Biochemist: The target is citrate lyase holo-[acyl-carrier protein] synthase from Anaerosolibacter sp.

Target sequence: MNDSDDVLQMILSARELRANRQKDLLERLGHSLVCFTLNIPGPDKNAVLYEHIHQEGLSHFLQLLQEKKVSVIHWEVEQSILGMEGYISVDLESALLKRMTIEIEDKHPLGRIFDFDVFGPDSSVWNRTSLGKERRKCLLCEDTAILCARSRRHSLEDLINKIHNMGKAYFNR

Starting binder: QFRLALPLRNQALVLIQVRLWRRLHRRYERKLRRRLRRRGGGGESEEEIERELSREFWREYARRMERAQREQEEEEEEEEQ

In silico complex, binder last:
């Protein structure tokens, strides 16, 4: 088995474990679930800066829930070859929860890096377009992140440098 | 890899997490700046320093959150009696 096959198998195994954990938490707890990751392009998902960006986004979200008196049923964080993943089970109607996460993504200085997926207790998926919101913008331009990624308009190096500059500027303020 | 699970039935742990993160992150940043000023050409890269300090950070964070969780569970048990 060569090294590239090993890495692919680790990635596939990590994706399966995330899906299984998501399903388990939805079934056992029966509440809306937020799965929180970072939009980091390229193969290195685990730089120290990314760990701290993830924790900042998580703490911001938890604080917002607390300020709005919304109960957190359970939360956890794990790290894998795919990077950091947060699972937050929340006692709030899923559409409202998604609106809160979109606001964070749109307004937080690091928000374009955040990726909050929201699932209803019935495993339904809540996305921006189901709420009539615009898709996420690219880090570097005014096009959507999806369109920019598919067209490969920006180099990997430019995207990574932007993320690093955003993170360092944020934590040095 | 690490995993921190905090099965929250008590909202006090949310506030504890937020305050703990802020305190430990400020400590991490201060240590990082001091270490980077002192390293010179002495052999440690910025990445090595960051990894060392990050391991220390996560270890302390996990320890404190686990302790807070245990203390909260003990308080809930006493109130039920």
């Amino acid at each position: 088995m060569n090294d590239s096959d090993d890495v692919l198998q680790m990635i596939l195994s990590a994706r399966e474990l995330r899906a299984n954990r998501q399903k388990d938490l939805l079934e056992r707890l029966g509440h809306s679930l937020v799965c929180f990751t970072l939009n980091i392009p390229g193969p290195d998902k685990n730089a120290v800066l990314y760990e701290h960006i993830h924790q900042e986004g998580l703490s911001h979200f938890l604080q917002l829930l607390q300020e709005k008196k919304v109960s957190v049923i359970h939360w956890e964080v794990e790290q894998s070859i795919l990077g950091m993943e947060g699972y937050i089970s929340v006692d709030l109607e899923s559409a409202l929860l998604k609106r809160m996460t979109i606001e964070i993504e749109d307004k937080h200085p690091l928000g374009r890096i955040f990726d909050f997926d929201v699932f209803g207790p019935d495993s339904s998926v809540w996305n921006r377009t189901s709420l009539g919101k615009e898709r996420r913008k690219c880090l570097l331009c005014e096009d959507t992140a999806i369109l920019c990624a598919r067209s490969r308009r920006h180099s990997l190096e430019d995207l990574i440098n932007k993320i690093h500059n955003m993170g360092k500027a944020y934590f040095n303020r | 890899q690490f995993r921190l699970a905090l099965p929250l039935r008590n909202q006090a742990l949310v506030l504890i997490q937020v305050r703990l993160w802020r305190r430990l992150h400020r400590r991490y940043e201060r240590k990082l700046r001091r270490r980077l000023r002192r390293r010179g050409g002495g052999g440690e890269s910025e990445e090595e320093i960051e990894r060392e300090l990050s391991r220390e950070f996560w270890r302390e964070y996990a320890r404190r959150m686990e302790r807070a969780q245990r203390e909260q569970e003990e308080e809930e048990e006493e109130e039920e009696q």

All structures here are computed models, and the binding outcomes are predicted from them rather than measured.

How does Q11D+W21R+S54N fare?

Structural biologist: It ranks far lower than the start, with no reliable placement on the target. Originally, W21 in the binder's first helix lies against target H52, Q55, E56 and S59, while binder Q11 and S54 hydrogen-bond to the target's V72 backbone and E51, respectively. Flexible arginine may replace the broad ring poorly, but the three effects cannot be separated.

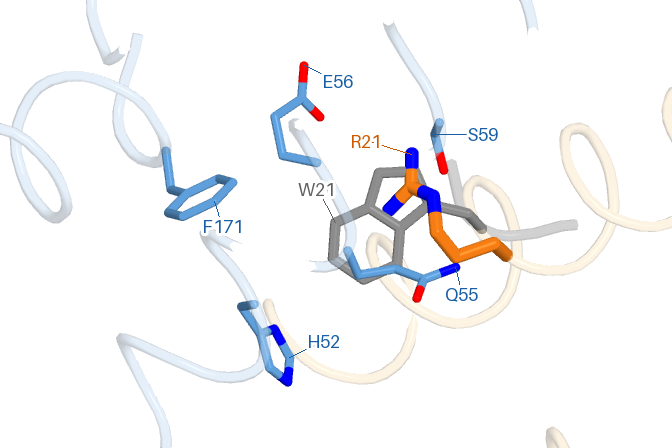
W21R laid onto the earlier pose near target H52, Q55, E56 and S59, with the old side chain gray, the new orange and target residues blue. Throughout, dashed lines are the polar contacts of just the one model drawn; the text follows the consensus of the predictions, so the two can differ.

Biochemist: What about F2L+A5P+Y61W?

Structural biologist: It comes out far behind in the prediction, with no dependable pose. Binder positions 2 and 5 belong to a strand that pairs with the target's, and Y61, in the binder's second helix, hydrogen-bonds to target Q55. Proline could distort that strand, though either other replacement may contribute.

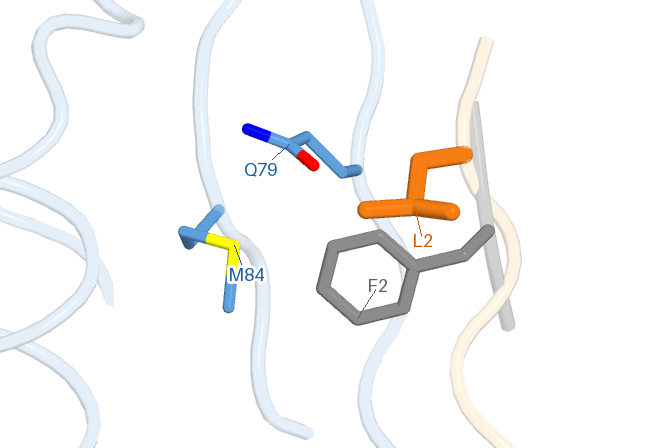
F2L beside target Q79 and M84.

Biochemist: And W21Y alone?

Structural biologist: The modelled interface deteriorates sharply, and the binder's position becomes uncertain. Tryptophan both covers the target helix and hydrogen-bonds to its E56. Tyrosine is also an aromatic hydrogen-bond donor, so the indole's size and shape probably matter.

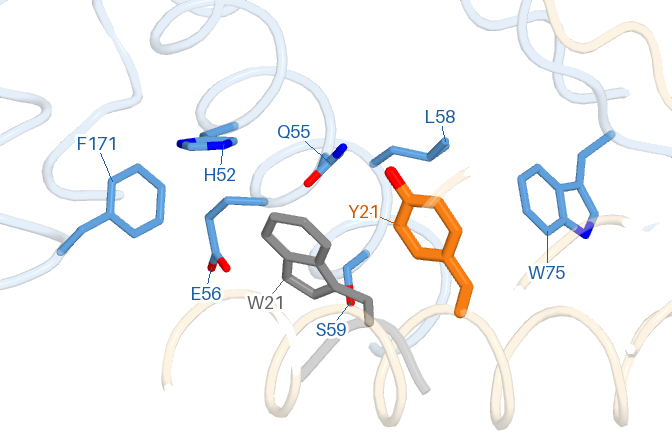
W21Y among target H52, Q55, E56, S59 and F171.

Biochemist: What does E29Q do?

Structural biologist: It ranks higher and becomes the best design so far. This first-helix position grazes target F171, and as glutamine also N172. Elsewhere, binder Q11 gains a hydrogen bond to the target's V70 backbone and binder V18 reaches target L62. Removing the charge may help, but the faint local contacts explain little.

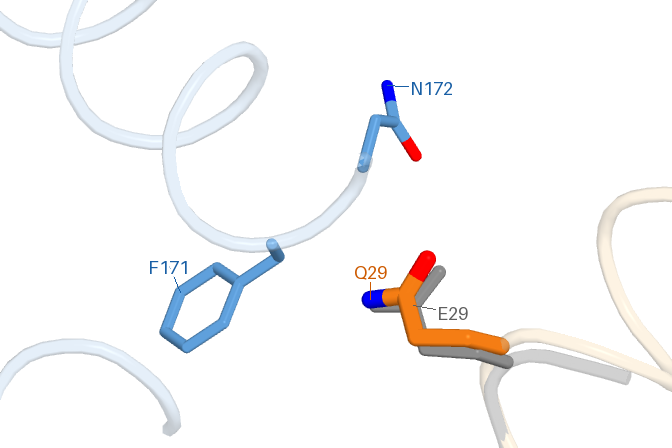
E29Q beside target F171 and N172.

Biochemist: Keeping Q29, what happens with V14S+R33G?

Structural biologist: The variant ranks lower. In the first helix, V14 rests against target L62 and V72, whereas serine keeps only L62. Glycine loses R33's light touch on target N172. Reduced hydrophobic coverage or a more flexible helix could be responsible.

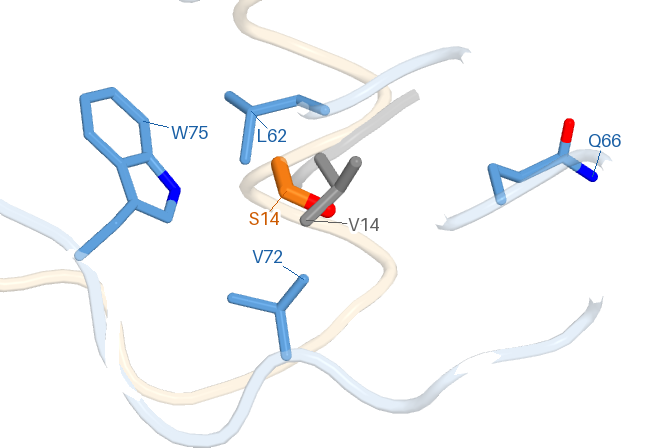
V14S near target L62, Q66, V72 and W75.

Biochemist: How about L13A+Y28I?

Structural biologist: That falls far behind in the prediction. Both replacements shrink first-helix side chains: alanine loses a slight contact with target W75, and isoleucine only skims target H52, where tyrosine sat snugly. The pose shifts and binder V14 leaves target L62, suggesting that one or both original residues help seat the helix.

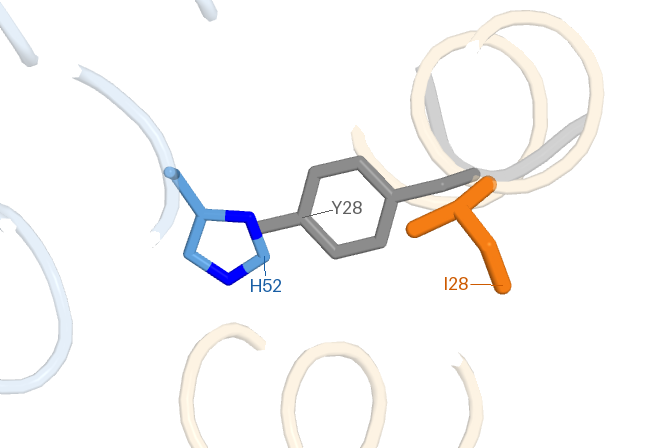
Y28I beside target H52, with the old binder laid onto the new pose.

Biochemist: And F2V+R3M+Y28K?

Structural biologist: It ranks much lower, without a trustworthy pose. In the best design so far, binder F2 pairs its backbone with target Q79, R3 forms a salt bridge with target E78, and Y28 leans on target H52. Methionine cannot form that bridge and two aromatic rings disappear; any of these losses could matter.

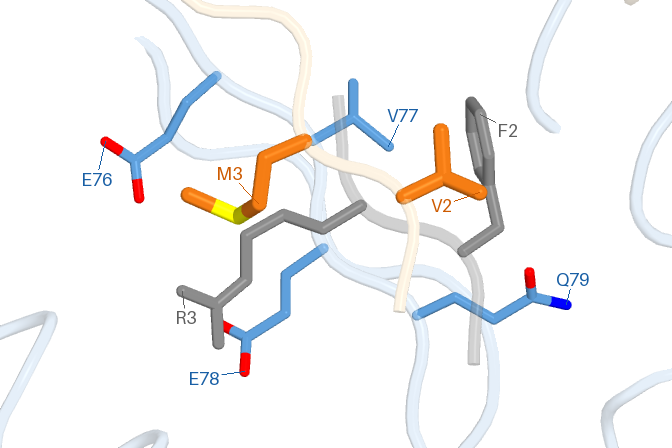
R3M+F2V along target E76, V77, E78 and Q79.

Biochemist: Where does A5P+E50R land?

Structural biologist: Far behind in the prediction, again with no convincing placement. Binder A5 and E50 only brush target E76 and V48, respectively, so lost contacts say little. Proline restricts the backbone and lacks an amide hydrogen, making strand disruption plausible in both A5P variants, though neither isolates it.

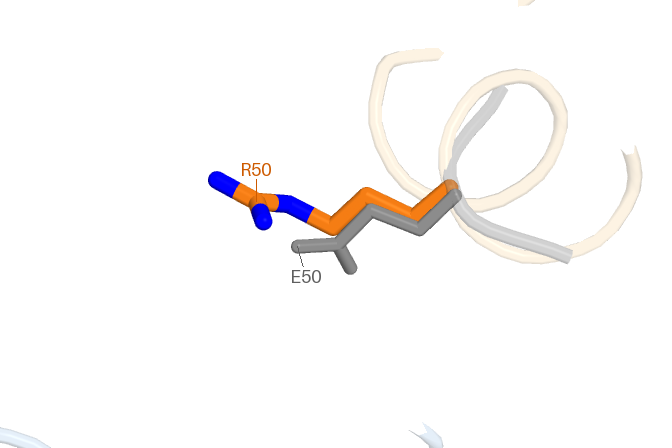
E50R laid onto the earlier pose, with no target residue close enough to draw.

Biochemist: What of Q29R+R33Q?

Structural biologist: The modelled interface deteriorates. Binder R29 gains a hydrogen bond to the target's F171 backbone, while position 33 loses its marginal contact with target N172. These contacts do not explain the decline.

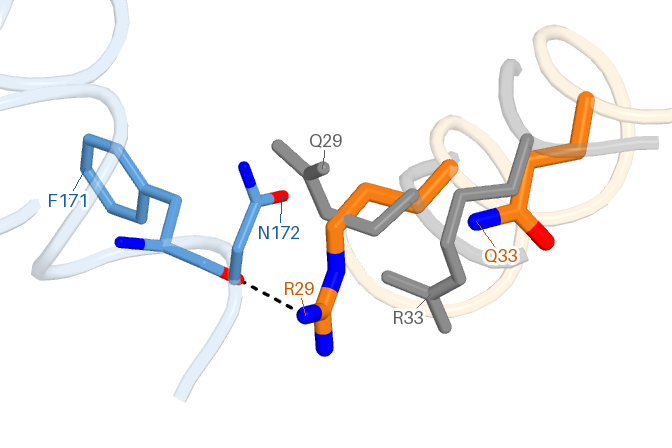
Q29R+R33Q near target F171 and N172.

Biochemist: How does Q1N+L6F+L8A compare?

Structural biologist: It comes out ahead in the prediction, and all three replacements carry forward. Binder F6 lies against target W75, as leucine did, but its backbone bonding moves from target H74 to W75. In the following loop, A8 pairs with the backbone of target I73 instead of H74 and also meets W75. Binder N1 stays peripheral. Better strand pairing may underlie the combined gain.

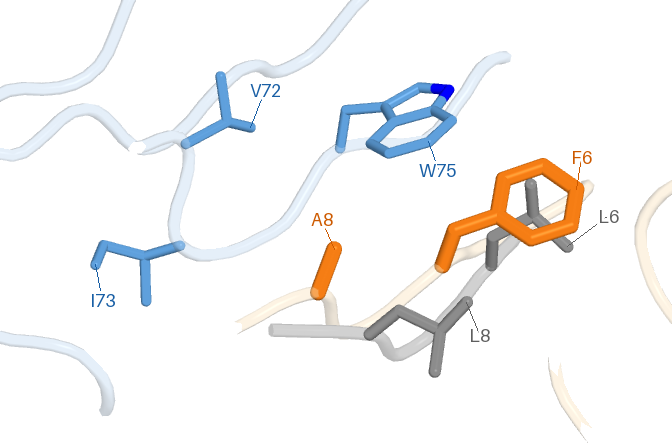
L8A+L6F beside target V72, I73 and W75.

Biochemist: From there, what about R3V+A8I+Q11R?

Structural biologist: It ranks far lower. Valine gives up salt bridges to target E76 and E78, and I8 loses the backbone bond to target I73. Early in the first helix, R11 loses the bond to target V72 and approaches the target's positively charged K69. Poorer electrostatics and weakened pairing may both contribute.

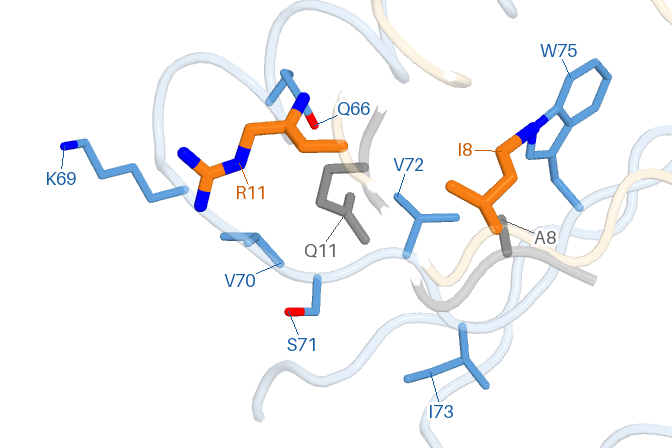
A8I+Q11R near target Q66, K69, V72, I73 and W75.

Biochemist: And A8T+Q11E?

Structural biologist: This variant comes out behind in the prediction. Hydrogen bonds to the target backbone at I73 and V72 disappear, leaving both new residues only glancing contacts. Threonine, like isoleucine, branches near the backbone and may fit this loop poorly, but position 11 changes in both cases too.

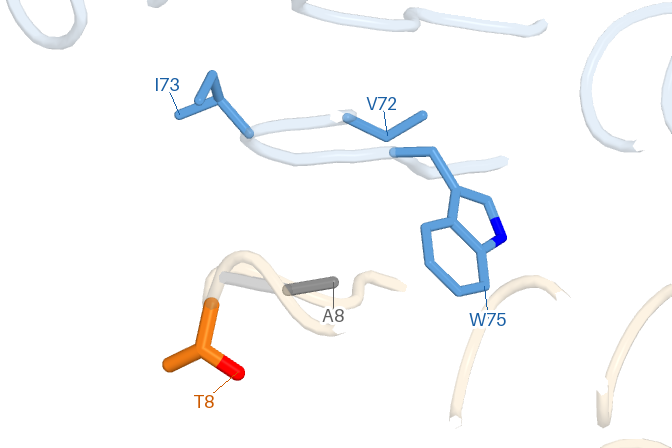
A8T beside target V72, I73 and W75.

Biochemist: What does L15V give?

Structural biologist: A lower ranking. Valine makes fuller contact with target Q66, yet binder Q11 and L13 lose their packing against target S71 and W75, respectively. Valine is less favorable in helices than leucine and may subtly unsettle this first helix.

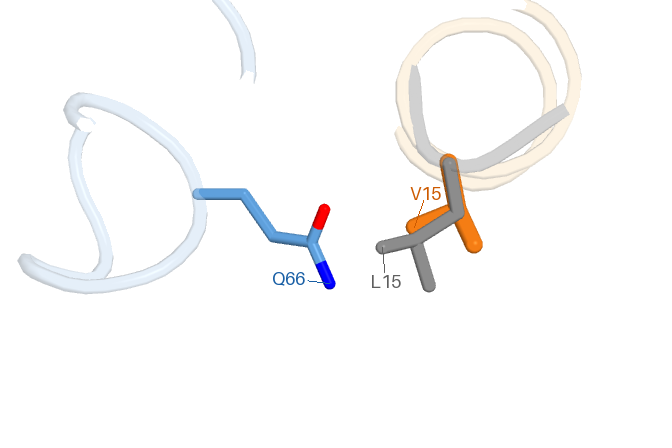
L15V beside target Q66.

Biochemist: How about P7L+Q11M+Y28K?

Structural biologist: The modelled interface deteriorates greatly, leaving no credible pose. The binder loses a rigid loop proline near target I73 and H74, an amide that bonds to target V72, and a ring against target H52. Every variant replacing Y28 has ranked far lower, though always with other replacements present.

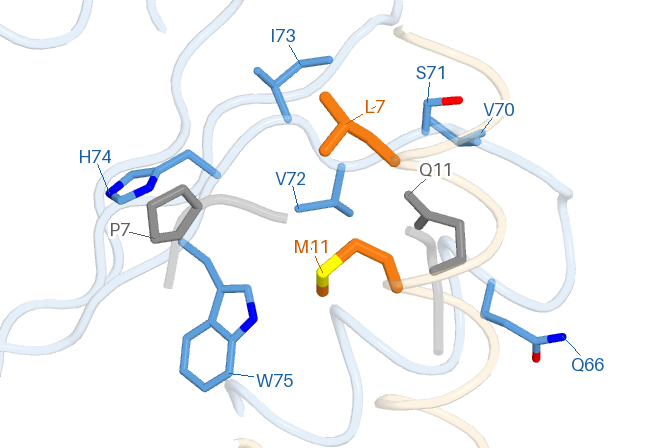
Q11M+P7L near target S71, V72, I73 and H74.

Biochemist: What happens with Q11D+Q17Y?

Structural biologist: The modelled interface improves, making this the best design so far. On the first helix, Y17 keeps glutamine's hydrogen bond to target Q55, drops the one to S59, and adds target L58 to its packing against L62 and W75. Binder D11 loses the bond to target V72. The ring plausibly fills a hydrophobic patch while retaining a polar tip, although neither replacement appears alone.

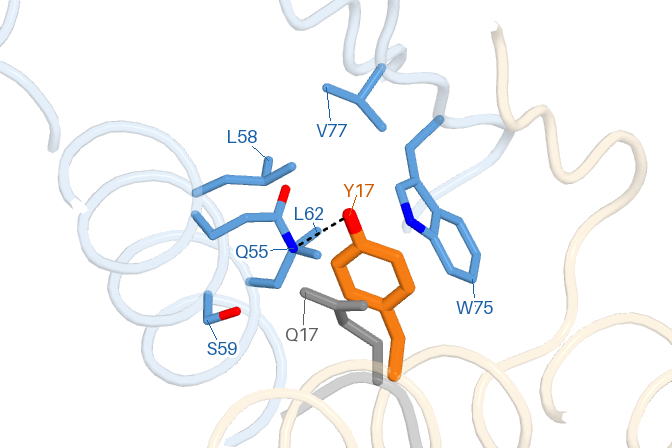
Q17Y among target Q55, L58, S59, L62 and W75.

Biochemist: On that background, how does V14I+W21Y+F57Y do?

Structural biologist: It ranks lower. Binder I14 keeps valine's partners, while position 57, on the second helix, trades target H52 for a hydrogen bond to Q55. Binder Y21 still bonds to target E56 but no longer reaches H52 or F171. That reduced coverage fits the result for W21Y alone.

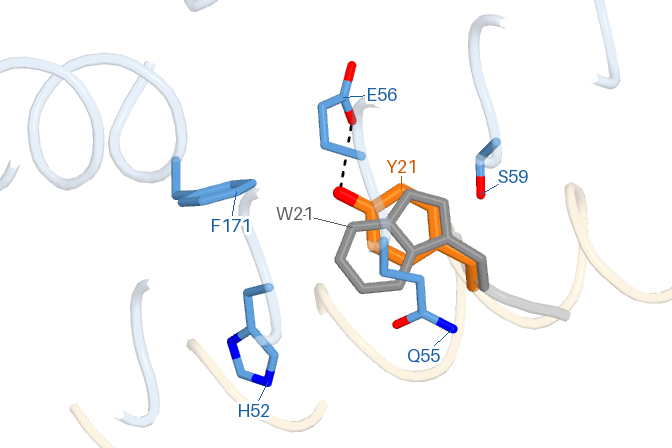
W21Y against target H52, Q55, E56, S59 and F171.

Biochemist: And L15E+W21Y+R23I?

Structural biologist: It also falls behind in the prediction. Binder position 15 still just skims target Q66, and position 23 has no stable target contact either way. Tyrosine again loses target H52 and F171, making W21Y the likeliest cause.

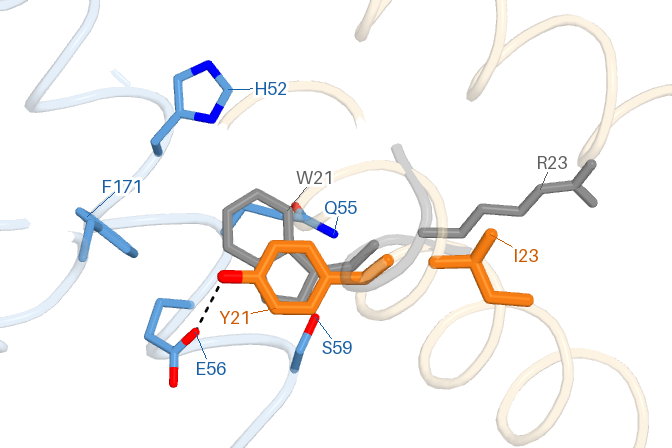
W21Y+R23I with target H52, Q55, E56, S59 and F171.

Biochemist: What about L15E by itself?

Structural biologist: The ranking is essentially unchanged, so L15 stays. Either side chain only grazes target Q66. Glutamate suits helices better than valine does, which may explain its tolerance, and the preceding decline more likely comes from W21Y or R23I.

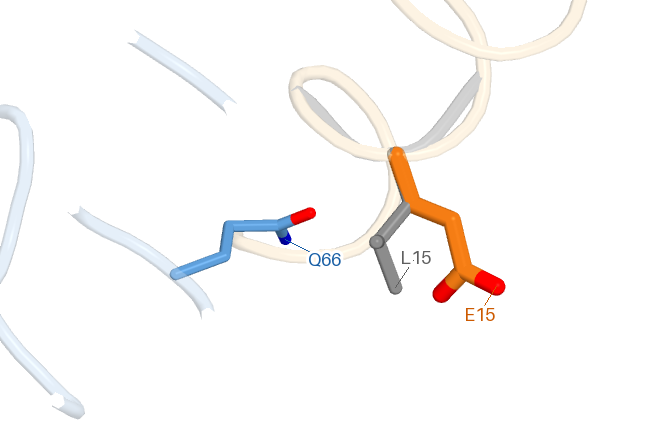
L15E beside target Q66.

Biochemist: Which design is best overall?

Structural biologist: The one carrying Q1N+L6F+L8A+Q11D+Q17Y+E29Q, which ranks far higher than the start and has a confidently predicted interface.

Final binder: NFRLAFPARNDALVLIYVRLWRRLHRRYQRKLRRRLRRRGGGGESEEEIERELSREFWREYARRMERAQREQEEEEEEEEQ

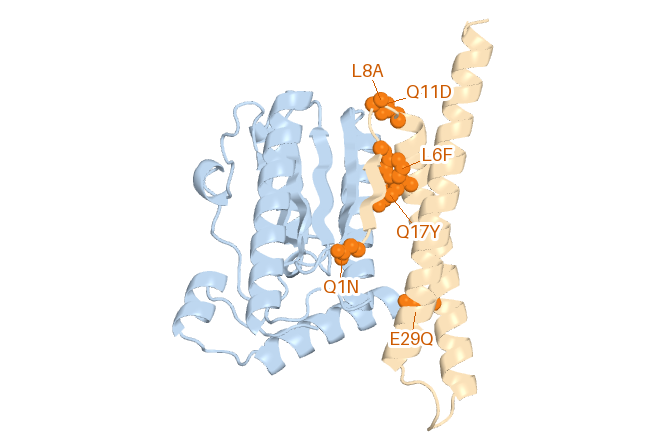
The final complex, with the target pale blue, the binder pale orange and side chains that differ from the start as orange spheres.

Biochemist: So what does this target want from a binder?

Structural biologist: The predictions favor a strand and loop paired with the target backbone from I73 to Q79. There, binder R3 supplies a positive charge for target E76 and E78, F6 sets a ring against target W75, and small A8 appears to suit the loop.

On the binder's first helix, they favor hydrophobic V14 and aromatic Y17 over target L62 and W75, and probably a ring at 28 against target H52. The clearest preference is for tryptophan at 21, spanning target H52, S59 and F171 while bonding to E56. From the second helix, S54 and W58 hydrogen-bond to target E51, and Y61 to target Q55.

Single replacements argue against tyrosine at binder position 21 and valine at 15. Less certainly, combined variants argue against proline at 5, removing the charge at 3, branching near the backbone at 8, serine at 14, and a positive charge at 11 beside target K69.